Side-chain replacements in a nanobody against a bacterial DUF4142 protein

The target was a bacterial DUF4142 domain-containing protein.

Target sequence: MFAGCGESSASENPAGPQEAAAGQAVTLTDGQILGVLLVANAGEVMLSQVGQAQATDPTARDYNARMVTMHTEVIQRLEEVAMAQGMAPAESPVSQHLQETAKRTVDLLNGTPQGAMFDLSVMDAQVAAHSGTALLGDSLLAPQVQNPALREELMAVRKTVQGHLQEAANIQTTLWNAQSP

Starting nanobody, numbered sequentially along the chain: QVQLVETGGGLVQPGGSLRLSCTASGFTFSFYGMNWVRQAPGKGLEWLSGISYDGSKKYYADSVKGRFTISRDNAKNTLYLQMNSLQPDDTAVYFCAKDLILYFSSDSLPAFDIWGQGTQVTVSS

In silico complex, binder last:
């Protein structure tokens, strides 16, 4: 009854019974890297649509509106690169995990009442999402990407994500401080 | 400009069949999951079926499972819904919808950003 073998996520112990070699490397093709980038940016659009619609703090709401626009543009650029290179996206356990994480985050936010706590929660989610994407890009995607055009877009996305992360962290700090007095 | 155009609706008797088509343009169809939803007169939207970007995973709502079959032809940028054993309560406007991401989970309604204009299906004697 080890029916869970199909959902052995990268976050679990890589649990071959005796041989679960901790740290077995995840190998991704360029198609799978493209898929990870598309899913990460789509997840950000989903999260940001909730923030744009429901945040009550004007700065938080404006940040989320900008993320919808900017990450939609990243998706469009990735599609353009893929078309020019004859490349198709492919699924991977990484992209599947990212999709599920995005959905769970959206569900959590939709369950959070509007107000100061929602505003903090959505900005916390933005920091977490951008931090996770940056880490994933640095540790998993950049070392393996082979196609030069895809690599160039990956590097551009990484720079963009860094700027968005800093902005989100600044807003998060401001919202937290406003609650303290 | 992203467009989804549904065709194939019409009037059919109970027990009959129809095949709906949805032709996509303005985006890379083969990158995205696709869905069929419907809206019966005076009711909200009902998700019916979804298919992953490569066609390898297909999902159905309980109300249509066993009667409807989703498929796609990525070379033709076309999504299909084969509807068999149609009943009067299948009367609705049917829409195709583009998923934001490569595939979707059957655990919840997909997040859609683009819809077609719809095609009317009427099941009556």
């Amino acid at each position: 009854m080890f029916a869970g073998c199909g959902e052995s996520s990268a976050s679990e112990n890589p649990a071959g019974p005796q041989e679960a070699a901790a740290g077995q490397a995840v190998t991704l093709t360029d198609g799978q890297i493209l898929g990870v980038l598309l899913v990460a940016n789509a997840g950000e659009v989903m999260l940001s649509q909730v923030g744009q619609a429901q945040a009550t703090d004007p700065t938080a709401r404006d940040y989320n509106a900008r993320m919808v626009t900017m990450h939609t543009e990243v998706i469009q650029r990735l599609e353009e690169v893929a078309m020019a290179q004859g490349m198709a996206p492919a699924e991977s356990p990484v992209s599947q995990h990212l999709q599920e994480t995005a959905k769970r985050t959206v569900d959590l936010l939709n369950g959070t009442p509007q107000g100061a706590m929602f505003d903090l929660s959505v900005m916390d989610a933005q920091v977490a999402a951008h931090s996770g994407t940056a880490l994933l890009g640095d540790s998993l995607l950049a070392p393996q990407v082979q196609n030069p055009a895809l690599r160039e877009e990956l590097m551009a996305v990484r720079k963009t994500v860094q700027g968005h992360l800093q902005e989100a962290a600044n807003i998060q700090t401001t919202l937290w401080n406003a609650q303290s007095p | 400009q992203v467009q989804l155009v549904e065709t194939g609706g019409g009037l059919v008797q109970p027990g009959g069949s129809l095949r709906l088509s949805c032709t996509a343009s303005g985006f890379t169809f083969s990158f995205y999951g696709m869905n069929w939803v419907r809206q019966a007169p005076g009711k909200g939207l009902e998700w019916l079926s979804g298919i992953s970007y490569d066609g390898s995973k297909k999902y159905y709502a309980d109300s249509v499972k066993g009667r409807f079959t989703i498929s796609r032809d990525n070379a033709k940028n076309t999504l299909y819904l084969q509807m068999n054993s149609l009943q009067p309560d299948d009367t609705a406007v049917y829409f195709c919808a583009k998923d934001l991401i490569l595939y979707f989970s059957s655990d919840s309604l997909p997040a859609f950003d683009i819809w077609g204009q719809g095609t009317q299906v009427t099941v009556s004697s």

All structures and binding effects described here were predicted by computation, and none was measured experimentally.

1. The first trial, Phe31→Gly + Tyr32→Asp + Tyr103→Ala, was predicted to reduce binding. In the starting binder, Phe31 had rested against target Leu38, Glu79, Ala82 and Pro89, Tyr32 had hydrogen-bonded to target Glu79, and Tyr103 had lain against target Glu91 and Gln99. The variant could not be placed reliably. Losing three aromatic rings and adding a carboxylate near Glu79 were plausible, inseparable causes. The starting sequence remained the working design.

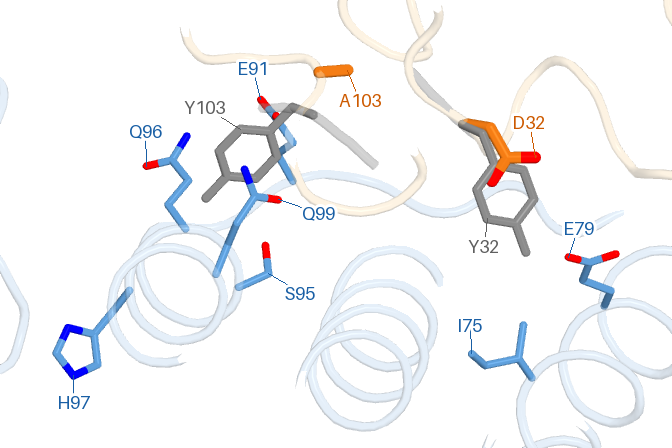
Tyr103→Ala and Tyr32→Asp overlaid on the earlier pose near target Glu79, Glu91 and Gln99, with old side chains gray, new ones orange and target residues blue. Throughout, dashed lines are the polar contacts of just the one model drawn; some don't hold up in repeat predictions, and the text doesn't count them.

2. Next to the working design, the Ile101→His + Leu102→Thr variant was predicted to bind worse. In the binder's CDR3 loop, Ile101 had contacted target Gln99, while Leu102 had covered target Gly35, Val39 and Pro89. No dependable pose emerged, possibly because more polar side chains were poor substitutes for this hydrophobic pair. Neither replacement was kept.

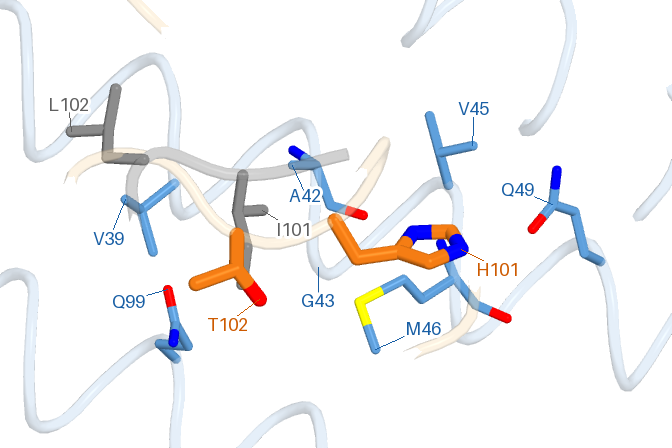
Ile101→His + Leu102→Thr overlaid on the earlier pose near target Val39, Met46 and Gln99.

3. Variant Tyr103→Phe + Phe104→Gln showed a computed gain in affinity and became the working design. The pose shifted, and binder Phe103 kept the tyrosine's contacts while also reaching target Gly35, Val39, Pro89, Ala90 and Ser95. Binder residue 104 went from grazing target Gln99 to having no steady partner. The backbones of binder Thr28 and Leu102 gained hydrogen bonds to target Glu79 and Gln99, respectively. Removing the hydroxyl may have suited the ring to this largely nonpolar patch, although neither replacement was tested alone.

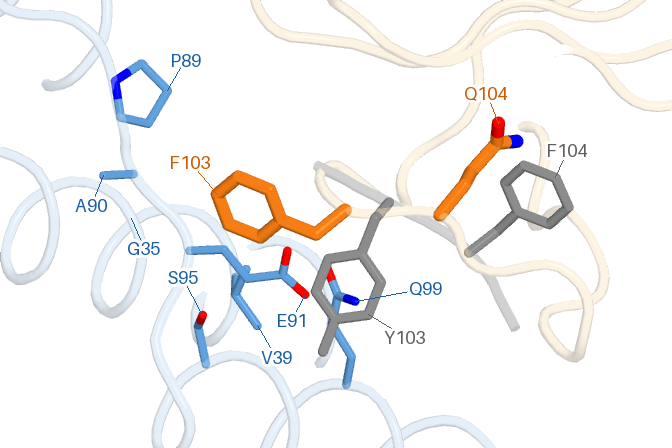
Tyr103→Phe + Phe104→Gln with target Gly35, Val39, Pro89, Glu91 and Gln99.

4. The prediction for Thr28→Met + Leu100→Glu was greatly reduced binding, and the pair was discarded. Binder Thr28 had hydrogen-bonded to target Glu79 and touched Met83, while binder Leu100 had sat against target Ala42, Val45 and Met46. The variant had no reliable pose. Methionine lacks threonine's hydroxyl, and glutamate would bring charge to a hydrophobic helix face, so either could have contributed.

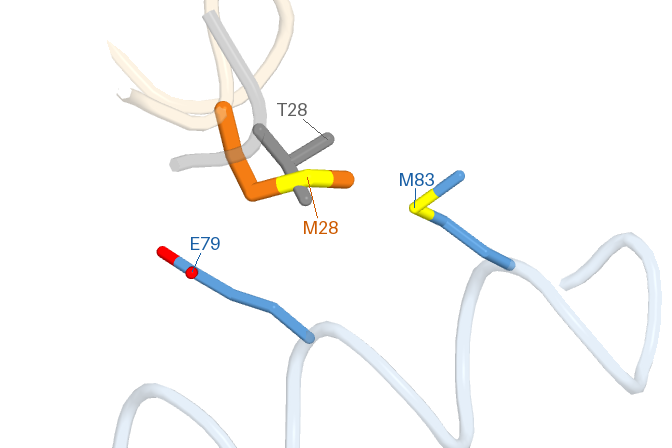
Thr28→Met beside target Glu79 and Met83.

5. Compared with the working design, the Ile101→Phe variant was predicted to bind better and was carried forward. Where isoleucine had touched only target Met46, the ring also reached target Val39, Ala42, Gly43, Gln99 and Lys103. Binder Ser108 and Leu109 gained hydrogen bonds to target Lys103, although binder Leu102 lost its bond to Gln99. The target's small alanine and glycine probably left room for a broad, flat side chain.

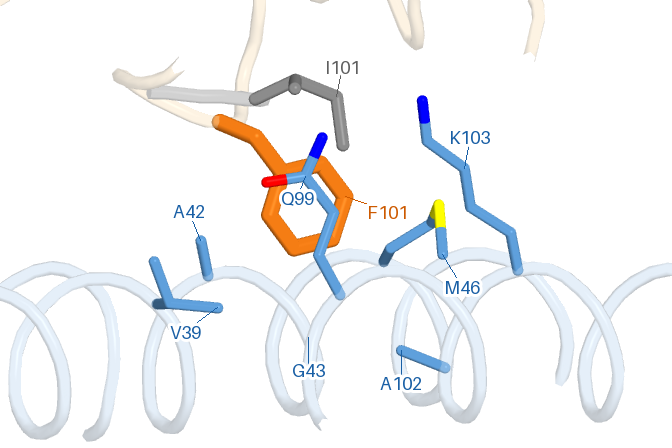
Ile101→Phe among target Val39, Ala42, Gly43, Met46, Gln99 and Lys103.

6. Variant Ser105→Asn gave essentially no change in computed affinity and was not adopted. The binder's serine had only brushed target Gln99, and asparagine made similarly marginal contact with target Gln99 and Glu100. Exchanging small polar residues at the edge of the interface apparently mattered little.

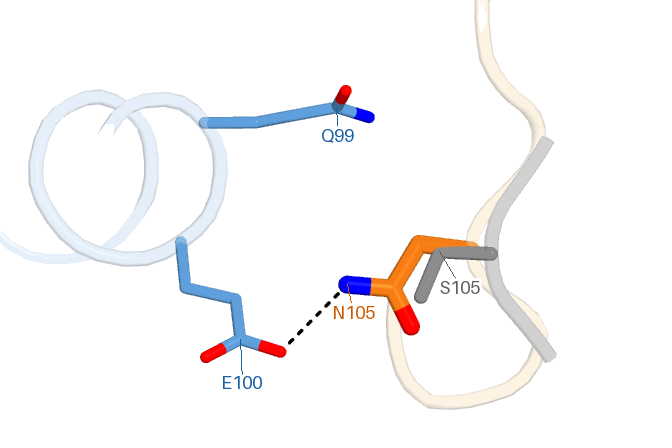
Ser105→Asn near target Gln99 and Glu100.

7. Tyr53→Phe + Phe103→Asp was predicted to enhance binding greatly and became the working design. Binder residue 53, previously just grazing target Pro89, now lay against Pro89 and Glu91, and binder Lys57 regained a salt bridge to Glu91. Binder Asp103 kept the backbone hydrogen bond to target Gln99, but gave up the ring's extensive packing and placed a negative charge near Glu91. These contacts did not readily explain so large a gain.

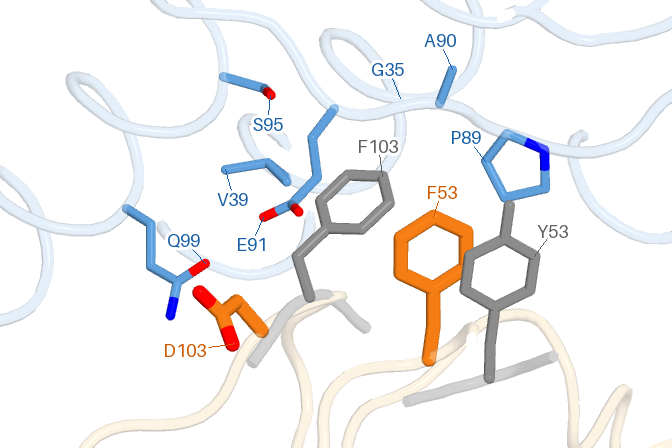
Tyr53→Phe + Phe103→Asp with target Val39, Pro89, Glu91 and Gln99.

8. Next to the working design, the Tyr32→Phe + Phe53→Leu + Phe101→Tyr variant was expected to bind far worse and was dropped. It could not be positioned with confidence. Binder residue 32 lost the hydroxyl suited to bonding with target Glu79, residue 53 lost its ring against target Pro89 and Glu91, and residue 101 gained a hydroxyl at the largely nonpolar patch around target Val39 and Ala42. Their individual costs were unresolved.

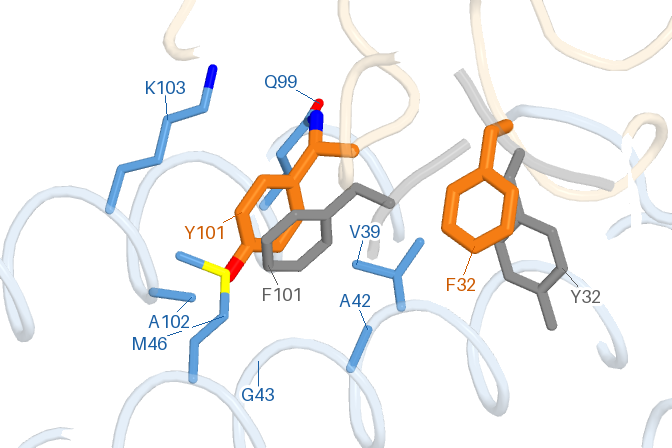
Phe101→Tyr and Tyr32→Phe, shown with target Val39, Ala42, Gly43 and Met46.

9. The reversion Phe53→Tyr left modelled affinity about the same, so the working design kept Phe53. Tyrosine preserved the packing against target Pro89 and Glu91 and added hydrogen bonds to their backbones, perhaps only repaying the cost of taking its hydroxyl out of water. Since either ring served, the gain in trial 7 appeared to stem mainly from Phe103→Asp.

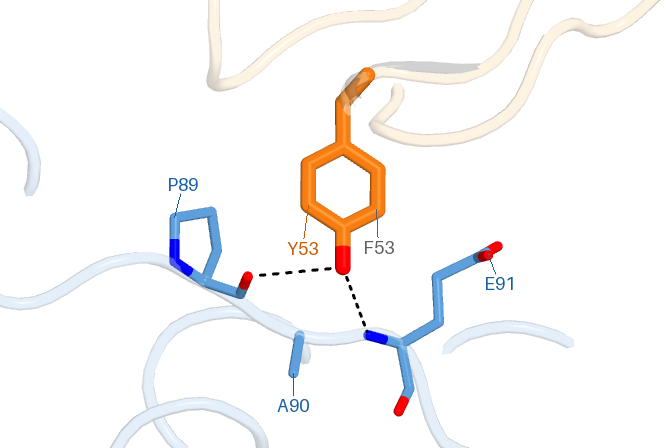
Phe53→Tyr beside target Pro89, Ala90 and Glu91.

10. For Lys57→Leu + Leu102→Asn, the prediction was sharply reduced binding, and the working design stood. Binder Lys57 had formed the salt bridge with target Glu91, and binder Leu102 had nestled against target Leu38, Val39 and Pro89. No trustworthy pose was found. Removing the charge pair, offering an amide to a hydrophobic surface, or both could have been responsible.

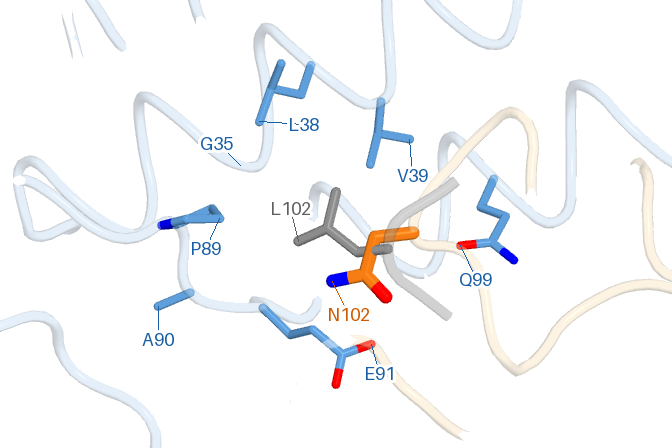
Leu102→Asn overlaid on the earlier pose near target Leu38, Val39 and Pro89.

11. Relative to the working design, the Thr28→Pro + Phe53→Tyr + Gln104→Phe variant was predicted to bind better, and all three replacements were kept. Binder Pro28 gave up threonine's hydrogen bonds to target Glu79 but rested against both Glu79 and Met83. Binder Tyr53 contacted target Ala90 and bonded to the Glu91 backbone, while binder residue 104, previously peripheral, gained a backbone hydrogen bond to target Gln99. Because Phe53→Tyr alone had been neutral, the benefit probably involved one or both of the others.

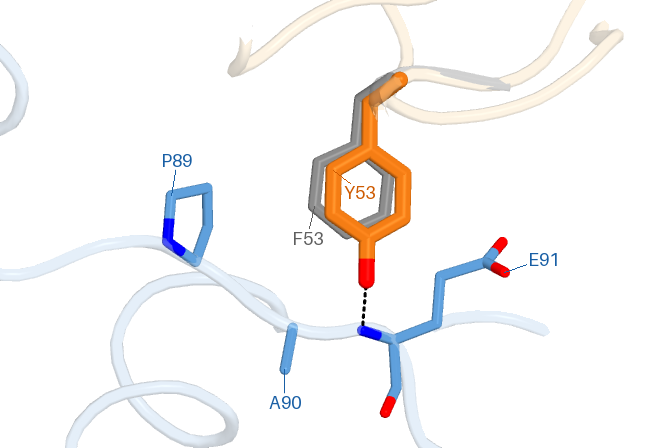
Phe53→Tyr with target Pro89, Ala90 and Glu91.

12. Variant Asp103→Arg showed a large loss in computed affinity and was rejected. Arginine replaced the like-charge pairing with a salt bridge to target Glu91, touched target Gln96 and kept the backbone bond to Gln99. Elsewhere, binder Phe104 lost its bond to Gln99, Tyr53 left target Ala90, and Leu102 exchanged target Glu91 for Gly35 and Val39. The long side chain may have disturbed its neighbours, but the contacts did not clearly account for the size of the loss.

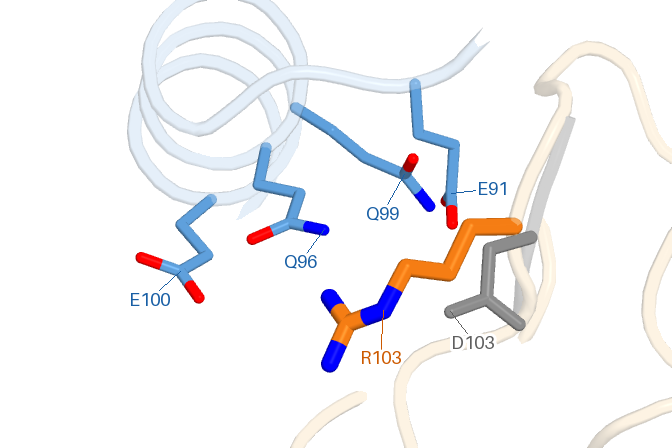
Asp103→Arg near target Glu91, Gln96, Gln99 and Glu100.

13. Tyr32→Leu + Phe101→Leu was predicted to weaken binding greatly and was not retained. Binder Leu32 scarcely reached target Glu79 and lost the hydrogen bond, while binder Leu101 kept target Val39, Met46 and Gln99 but lost Ala42 and Gly43. The pose shifted, bringing binder Lys98 into a salt bridge with Glu79. Hydrophobicity alone seemed insufficient to replace a ring at one or both positions.

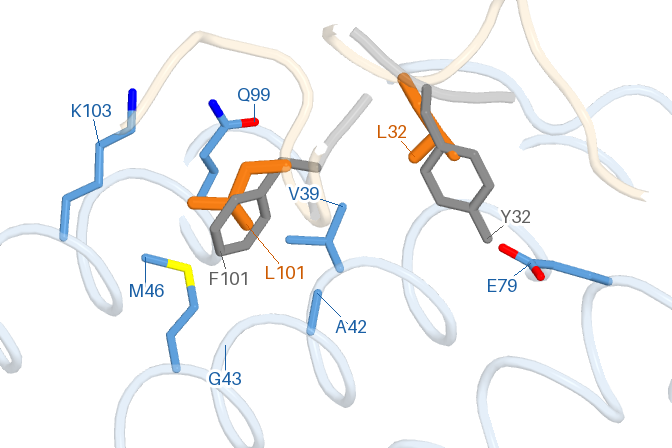
Tyr32→Leu + Phe101→Leu with target Ala42, Gly43, Met46 and Glu79.

14. Beside the working design, the Phe31→Tyr + Ala111→Trp variant was modelled as binding worse and was set aside. Binder Tyr31 kept the ring's contacts and added a hydrogen bond to the backbone of target Met87. Binder Trp111 lay against target Met46 and Val106, where alanine had only skimmed Met46. The added contacts left the decline unexplained.

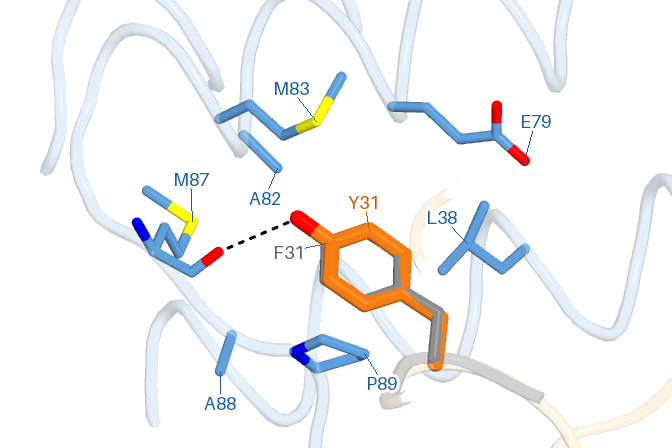
Phe31→Tyr among target Glu79, Ala82, Met87 and Pro89.

15. Variant Tyr53→Lys + Ser105→Tyr gave a predicted loss in affinity and was not adopted. Binder Lys53 bonded to the backbone of target Pro89 but lost the ring's contacts with Ala90 and Glu91, while binder Tyr105 reached target Gln96. Binder Lys57 lost its salt bridge, and Asp103 its backbone bond to target Gln99. These losses may have outweighed the new contacts.

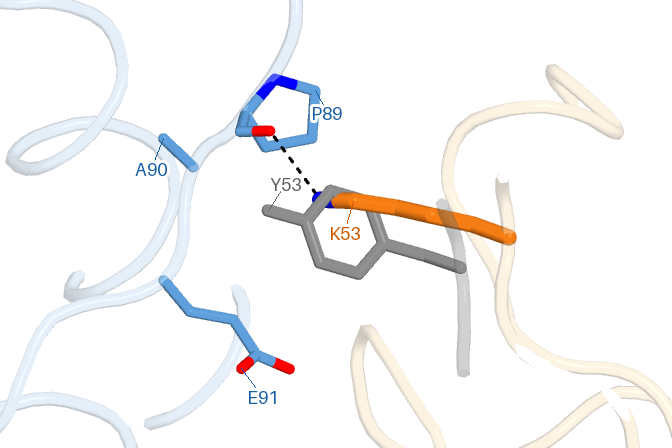
Tyr53→Lys beside target Pro89, Ala90 and Glu91.

The best design overall came from trial 11 and was predicted to bind far better than the start. Its net replacements were Thr28→Pro + Ile101→Phe + Tyr103→Asp, since positions 53 and 104 had returned to their original residues.

Final sequence: QVQLVETGGGLVQPGGSLRLSCTASGFPFSFYGMNWVRQAPGKGLEWLSGISYDGSKKYYADSVKGRFTISRDNAKNTLYLQMNSLQPDDTAVYFCAKDLFLDFSSDSLPAFDIWGQGTQVTVSS

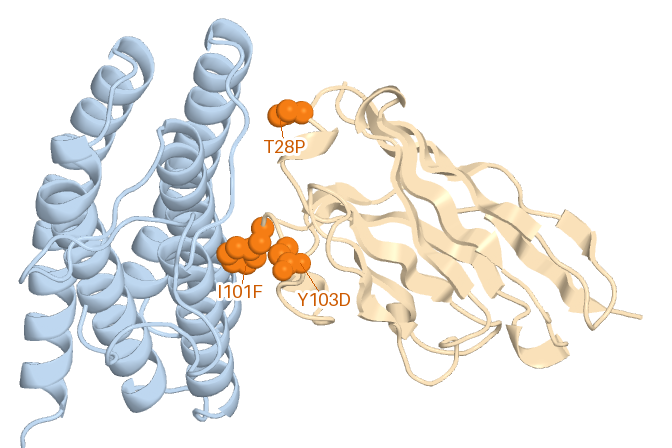
The final complex, with the target pale blue, the binder pale orange and side chains differing from the start as orange spheres.

The predictions favored a binder that covered the target's helical surface from Leu38 to Met46 with hydrophobic side chains: leucines at 100 and 102 and, best supported, phenylalanine at 101. Around target Glu79 they favored binder Pro28, Phe31 and a hydrogen-bonding Tyr32, although these were tested only in combinations. At the target's Pro89 to Glu91 loop, they accepted either phenylalanine or tyrosine at binder position 53, alongside a salt bridge from Lys57. Aspartate was preferred at binder position 103 despite the nearby like charge, with the backbones of residues 103 and 104 bonding to target Gln99. The predictions disfavored arginine at 103, as well as combinations that made positions 100 to 102 more polar or removed the rings at 31, 32, 53 or 101. An added hydrogen bond or salt bridge was not in itself a reliable sign of stronger predicted binding.